Designing a minibinder for RNA 2',3'-cyclic phosphodiesterase

The target is RNA 2',3'-cyclic phosphodiesterase from Bacillaceae.

Target sequence: MGHHPHYFIGIPIPEELRNWLSSWQEEISNAAMYKTWTNEEDFHITLKFLGGMNTATFNRVAELIDNLEPPEVFFTEIGDLGFFGKKSQPRVVWAGVDPSPSLLGLQNQIEEKLSELGVEQDHRPYKPHITLAKKWADLDSSLSSREDLKQNLPGPNTQRMLIDEFHIYQIEPQKEVKYKPVLTKNLKE

Starting binder sequence: MSGYSKYELAFAMSVVEEHPGESLEEVEKRFRQALGEEEDDPVDPDDMALIHYAFEEYQRRKAQ

Predicted starting complex, target first:
Amino acid sequence: MGHHPHYFIGIPIPEELRNWLSSWQEEISNAAMYKTWTNEEDFHITLKFLGGMNTATFNRVAELIDNLEPPEVFFTEIGDLGFFGKKSQPRVVWAGVDPSPSLLGLQNQIEEKLSELGVEQDHRPYKPHITLAKKWADLDSSLSSREDLKQNLPGPNTQRMLIDEFHIYQIEPQKEVKYKPVLTKNLKE
Amino acid sequence: MSGYSKYELAFAMSVVEEHPGESLEEVEKRFRQALGEEEDDPVDPDDMALIHYAFEEYQRRKAQ
């Protein structure tokens, strides 16, 4: 078995919302150091990690996704700063995504469809989010107050986002913009 | 080639090497634990791609 490109399915973030989240990253950087800051062109909501796939397997997955009966477009709410990991040195900082019935339904539809090709379903609760930064960088420092950081964020705490498409992304780890859309699926108007 | 930093790959390889004979799925869980993730935390596609790459690289080196 050799090395294959790796893929995931995700929802892109529109430019105006990317600008808003970038402004959050700037404020967070005043209070915390992270090794990895998500490039604003790479902001996304993950729906399903696919893993490594050779060309034949990718083509079968892509065809199945392209033939999927999409739901109608819907809105979800994004925002509310959140964290995974230690309180004083959180491993990940993210913007939340409301797990609305439409978003959960889309995610489940994708899981069920891929299981037809033998892709294992993830039975863990789906926790949609937008990663802003990860891997706490300075072990000698701590985040003094999550609440103060949240209060200092520029702009509104949440915004509505129209979900009208998703992609299969190829991961290109050597690039500044790491996620390349290789298939686009539009939802129904 | 890999596009990963030497340190990233070395960390992921160390997790794979500590658990010889485990499946990719088992090593994924080990890696997430090493990163400090809880079982119910969402997976990160970059982290999954990295540990998959390290697993494949370990198998490739073992077969030589």

All structures and all effects of mutations described here are computed predictions, not measurements.

Q: Binder loop residue P42 rests against target F84, K127 and H129. Is the P42E candidate a stronger or weaker binder than the starting sequence?

A: Weaker, by prediction, so the starting design remains the parent sequence, the best so far on which each candidate is built. No reliable bound pose emerges. A flexible, charged glutamate may be a poor substitute for a compact ring that stiffens the loop and fits against aromatic side chains.

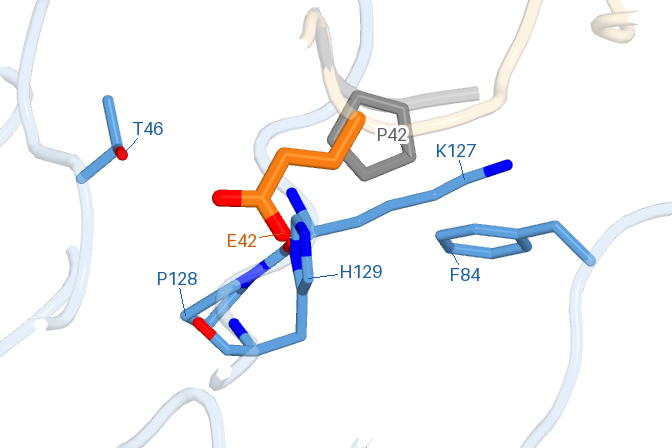
P42E laid onto the earlier design's pose, with the old side chain gray, the new one orange, and target F84, K127 and H129 blue. These views use one predicted model apiece and draw its polar contacts as dashes; the description keeps to bonds found in a majority of the models.

Q: In binder helix 3, M48 lies against target F49, and Y53 against target H3. I only have budget for candidates that improve binding. Does M48I+Y53S qualify?

A: It doesn't; predicted binding goes down. The candidate cannot be placed on the target with confidence. Shortening these side chains may loosen the helix's packing, but neither mutation can be blamed alone.

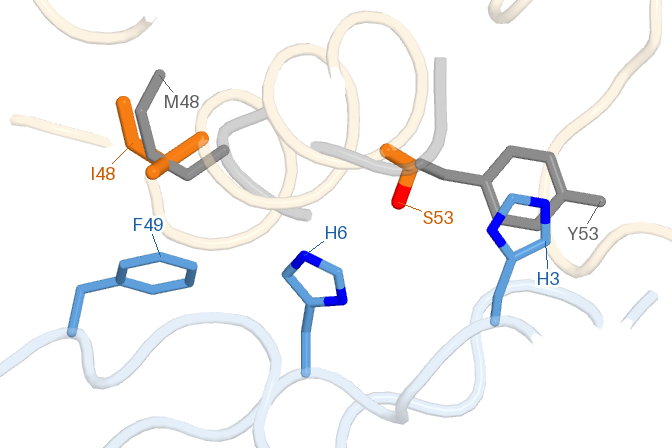
M48I+Y53S beside target H3, H6 and F49.

Q: Binder loop residue D44 sits against target K134 and forms a salt bridge with it. How does D44N rate as a change to binding?

A: Harmful, the prediction suggests, and the bound pose is uncertain. Asparagine has nearly the shape of aspartate without the charge, so the attraction to the lysine is probably what matters.

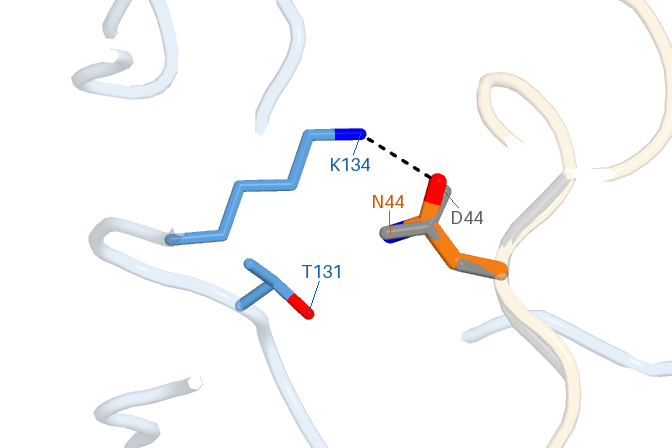
D44N near target T131 and K134.

Q: E8, in binder helix 1, makes a salt bridge with target K135. How does the E8D candidate bind compared with the parent sequence?

A: It is predicted to bind more tightly, and E8D is carried forward. The salt bridge remains, so the contacts do not explain the gain. Perhaps the shorter acid gives up less freedom of movement when it pairs.

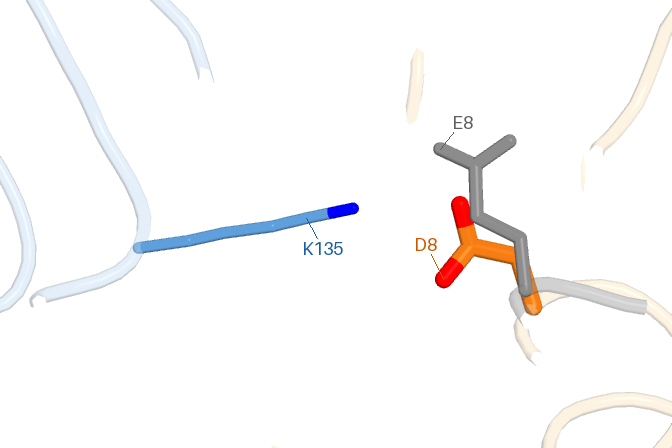
E8D with target K135.

Q: Binder loop residue E39 only grazes target R124. Is the E39D candidate a poorer binder than the parent sequence?

A: No, it is modelled as an equivalent binder, and the parent sequence keeps E39. Aspartate makes the same marginal contact, which suggests that the length of this acid matters little.

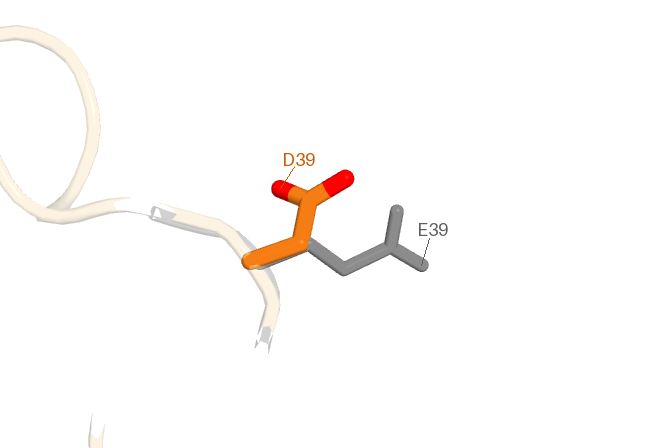
E39D, with no target residue close enough to be drawn.

Q: A49, in binder helix 3, sits against target H6. Is the A49L candidate a stronger or weaker binder than the parent sequence?

A: Weaker, as computed, so A49 stays. Leucine touches target H6 and I171, but other contacts shift. Binder P45 trades target T46 for F49, binder Y4 leaves target P173, and binder E57 loses its hydrogen bond to target H3. The added bulk probably nudges the helix out of place.

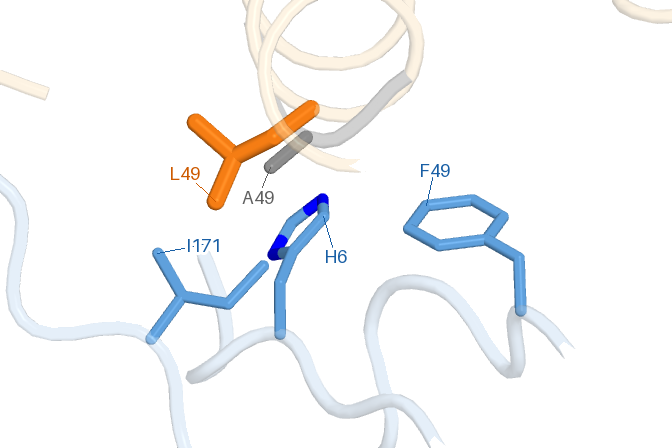
A49L among target H6, F49 and I171.

Q: Binder Y53 leans on target H3. With a budget only for improved binding, does Y53N qualify?

A: It doesn't; binding is expected to fall. Asparagine hydrogen-bonds to target H3, but binder E57 loses its own bond to that histidine, and binder P45 parts from target T46. A small polar group seems unable to replace the broad face of tyrosine.

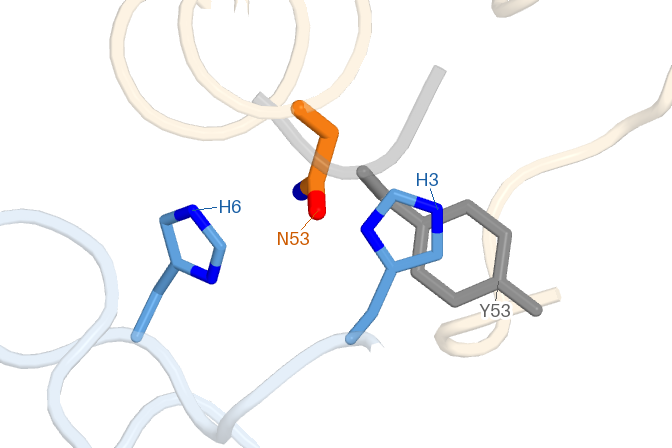
Y53N beside target H3 and H6.

Q: Binder P42 contacts target F84, K127 and H129, while P45, at the start of binder helix 3, nestles against target F8 and T46. How would you rate P42W+P45W?

A: Very harmful to predicted binding, and both prolines stay. No dependable pose is found. Tryptophans may be too large for these sites, and losing the prolines may also slacken the backbone, though the mutations' effects cannot be separated.

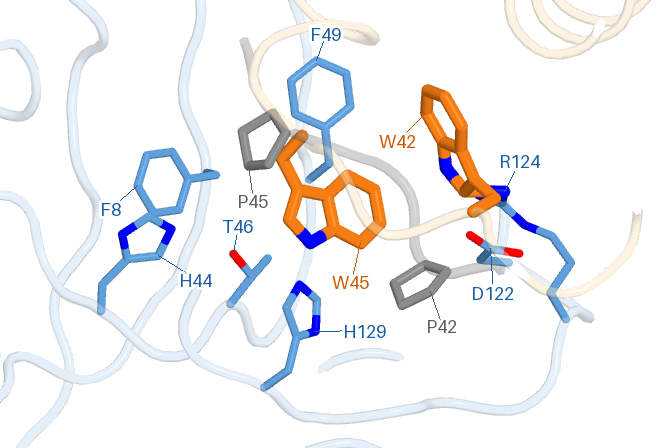
P42W+P45W with target residues including F8, T46, F49 and H129.

Q: Binder Y53 has its side chain against target H3. How does the Y53Q candidate bind compared with the parent sequence?

A: It binds more weakly in the prediction and is set aside. Glutamine settles against target H6 instead. As with asparagine, binder P45 loses target T46 and binder E57 loses its hydrogen bond to target H3. Every smaller polar replacement tried is consistent with a need for the aromatic ring.

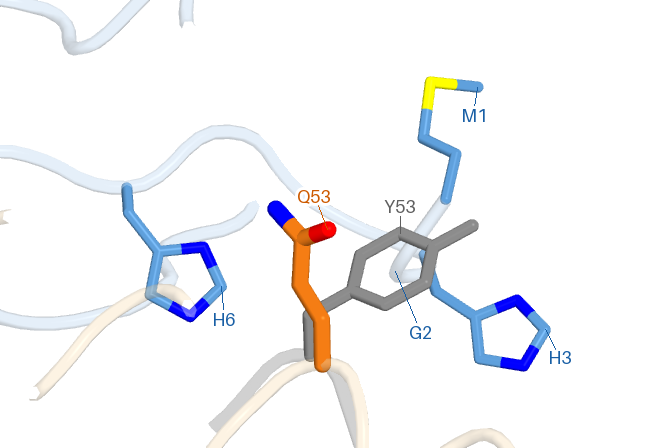
Y53Q near target M1, G2, H3 and H6.

Q: In binder helix 3, H52 touches target H6 and F49, while binder Q59 has no lasting contact with the target. Is the H52R+Q59R candidate a poorer binder than the parent sequence?

A: Yes, a far poorer one by prediction, with no trustworthy pose. H52R is the likelier cause because it lies in the interface, but it is not tested alone. Both mutations add positive charge, which may be unwelcome at a site rich in lysine and arginine.

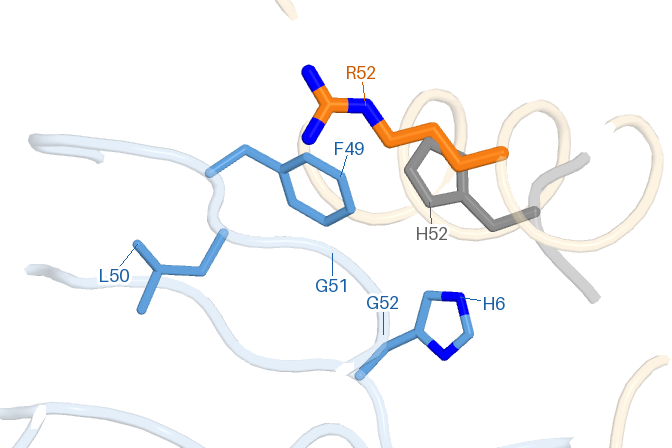
H52R beside target H6, F49, G51 and G52.

Q: Binder loop residue D41 forms a salt bridge with target R91. Is the D41E candidate stronger or weaker than the parent sequence?

A: Stronger, as modelled, and D41E joins the parent sequence. Glutamate keeps the bridge, lies against target F84 and makes a backbone hydrogen bond to target R124. Binder G36 gains a backbone hydrogen bond to target R91 and binder E56 a hydrogen bond to target H6, although binder E37 loses its bridge to target R91. The extra methylene plausibly lets the loop settle more snugly.

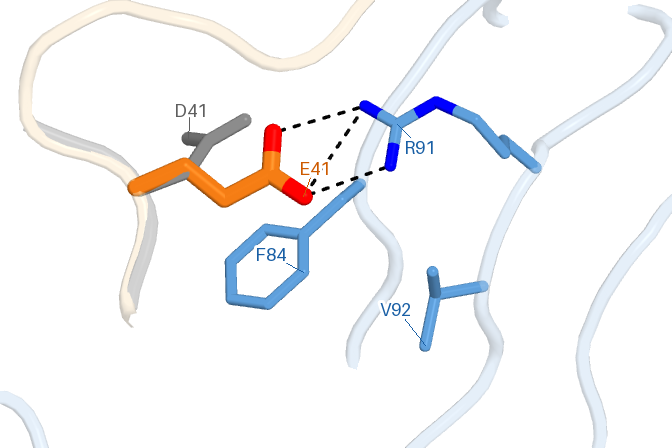
D41E with target F84, R91 and V92.

Q: L35, in binder helix 2, just brushes target R91. If I can only pay for improved binding, does L35E qualify?

A: It doesn't; computed binding goes down. Glutamate makes only glancing contact with target R91 and K135, and that lysine switches its salt bridge from binder D8 to D47. Binder P45 moves from target T46 to F49, and binder E56 loses its bond to target H6. Another acid here may disturb existing charge pairs without making a firm one of its own.

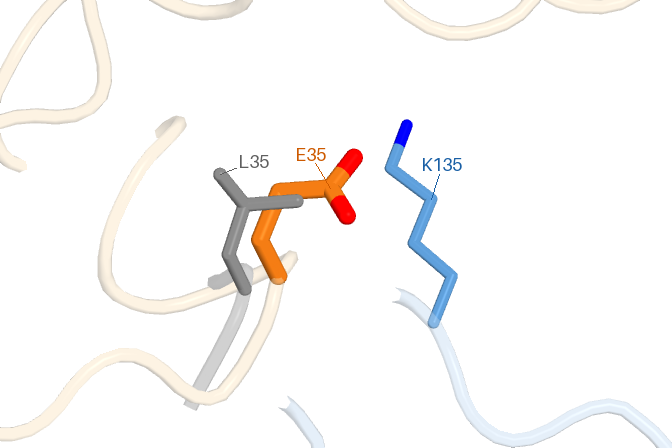
L35E near target K135.

Q: In binder helix 3, D46 forms salt bridges with target K134 and K178, and both touches and hydrogen-bonds to target Y179. Binder E56 rests on target H3 and hydrogen-bonds to target H3 and H6. How does D46E+E56Q rate?

A: Most likely harmful, going by the prediction, so neither is kept. Binder E46 retains the bridges and leans on target K178, but loses target Y179. Binder Q56 still touches target H3, without the hydrogen bonds. A new bridge from binder D47 to target K134 apparently cannot compensate, and either mutation could be responsible.

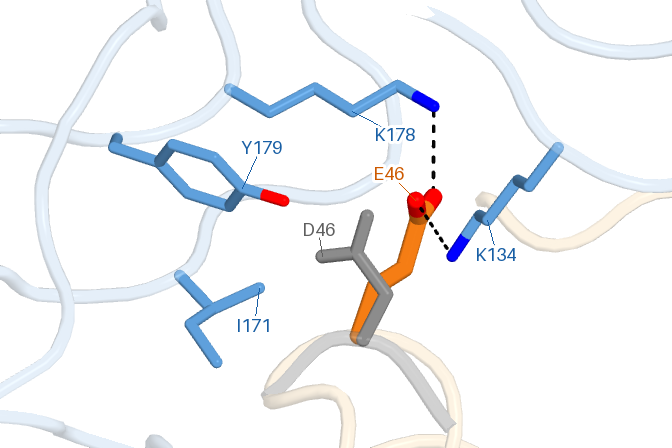
D46E among target K134, I171, K178 and Y179.

Q: R30, in binder helix 2, makes no consistent target contact, and binder H52 lies against target H6 and F49. How does the R30K+H52E candidate bind compared with the parent sequence?

A: It is expected to bind more tightly, and both mutations are carried forward. Binder E52 keeps the histidine's packing and adds a hydrogen bond to the backbone of target G52. Binder P45 gains contact with target F49, and binder E56 bonds to the backbone of target H4. Since binder K30 stays out of the interface, H52E is the more plausible contributor, though no candidate isolates it.

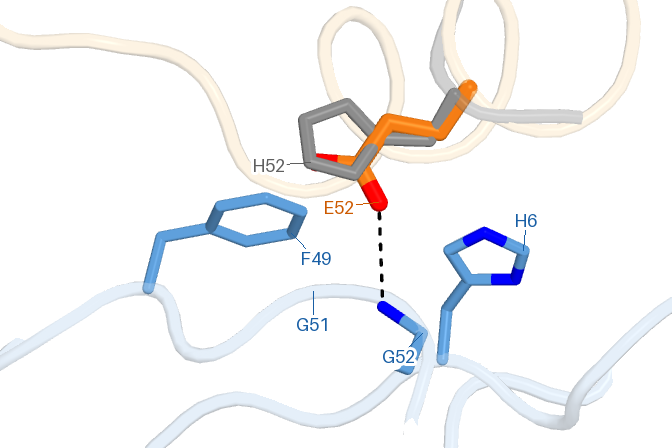
H52E beside target H6, F49, G51 and G52.

Q: Binder E41 touches target F84, pairs with target R91 and makes a backbone hydrogen bond to target R124. Binder M48 rests on target F49. Is the E41D+M48V candidate a poorer binder than the parent sequence?

A: Yes, predicted binding is much poorer, and the parent sequence stands. Aspartate keeps target F84 and R91 but loses the bond to R124, while valine still meets target F49. Binder E52 leaves target F49, and the backbone hydrogen bonds linking binder G36 to target R91 and binder E56 to target H4 disappear. Undoing D41E probably costs something, and valine's short, branched side chain may also suit the helix poorly.

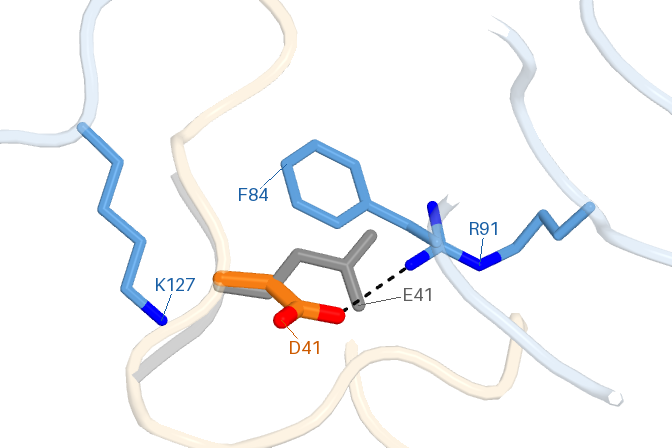
E41D with target F84, R91 and K127.

Q: Binder loop residue E37 now scarcely reaches target R91. Is the E37V candidate a stronger or weaker binder than the parent sequence?

A: Stronger, by prediction, and it becomes the parent sequence. Valine packs against target R91, although binder D44 no longer packs against target K134. With binder E41 already pairing with the arginine's charge, a small nonpolar neighbour may be more useful than a loosely engaged acid.

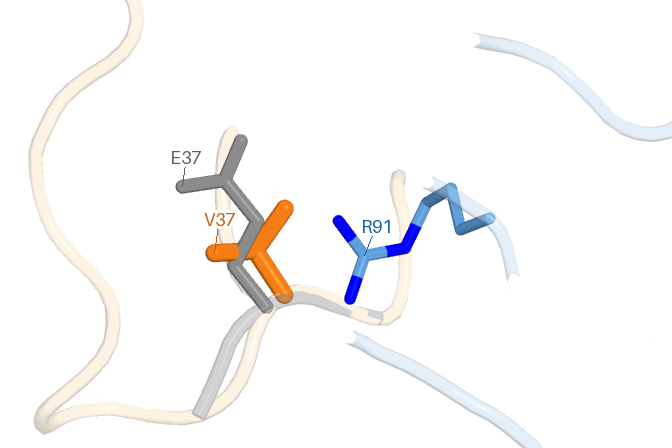
E37V beside target R91.

Q: Binder E41 lies against target F84 and bridges to target R91, and binder M48 contacts target F49. On a budget reserved for improved binding, does E41D+M48I qualify?

A: It doesn't; modelled binding drops. Aspartate still touches target F84, but its bridge moves to target K127. Isoleucine keeps target F49, and binder L35 comes against target R91. Binder E52 redirects its hydrogen bond from target G52 to H6, binder E56 loses its bond to that histidine, and binder E57 stops packing against target H3. The shorter acid and the branched helix residue may both contribute.

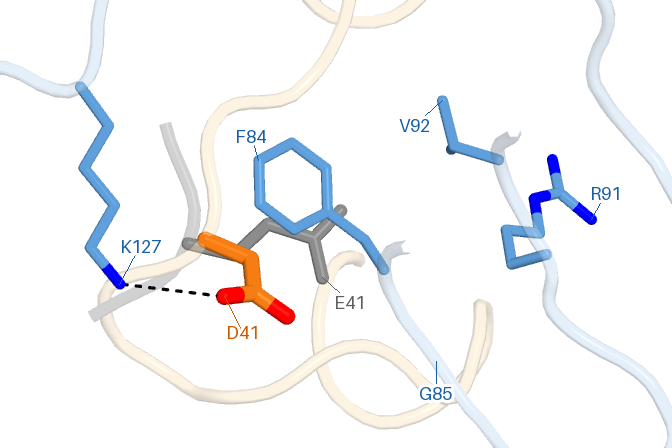
E41D near target F84, G85, R91, V92 and K127.

The best design overall carries E8D+R30K+E37V+D41E+H52E. It has a confidently modelled interface and is predicted to bind far better than the starting design.

Final binder sequence: MSGYSKYDLAFAMSVVEEHPGESLEEVEKKFRQALGVEEDEPVDPDDMALIEYAFEEYQRRKAQ

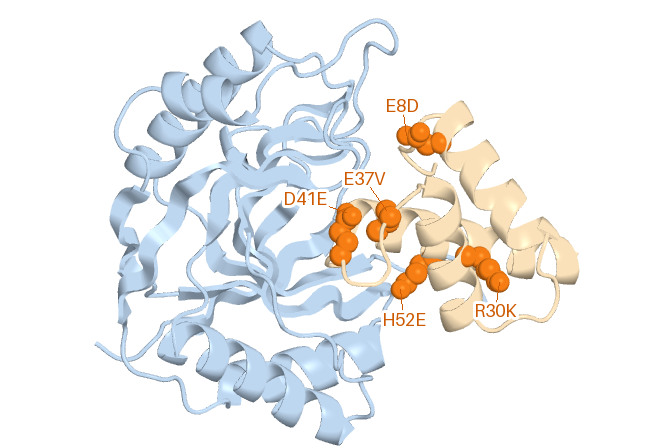
The whole final complex, with the target pale blue, the binder pale orange, and side chains that differ from the start as orange spheres.

The predictions favor well-placed acids facing the target's basic residues: binder D8 at target K135, binder E41 at target R91, binder D44 at target K134, and binder D46 at target K134 and K178, where it also bonds to target Y179. Length matters as well as charge, with aspartate preferred at binder position 8 and glutamate at 41.

For packing, they favor a small nonpolar valine at binder position 37 against target R91, and compact prolines at 42 and 45 against target F84 and F8, respectively. Along binder helix 3, they favor a small A49 by target H6 and an aromatic Y53 by target H3. The best design also keeps binder M48 on target F49 and hydrogen-bonding glutamates at binder positions 52 and 56, though these positions, like 45 and 46, change only in paired mutations.

The predictions argue against neutralizing binder D44, placing glutamate at binder positions 35 or 42, enlarging A49, or trading Y53 for a smaller polar residue. With less certainty, they also advise against tryptophans in place of the prolines, valine or isoleucine at 48, and arginine at 52.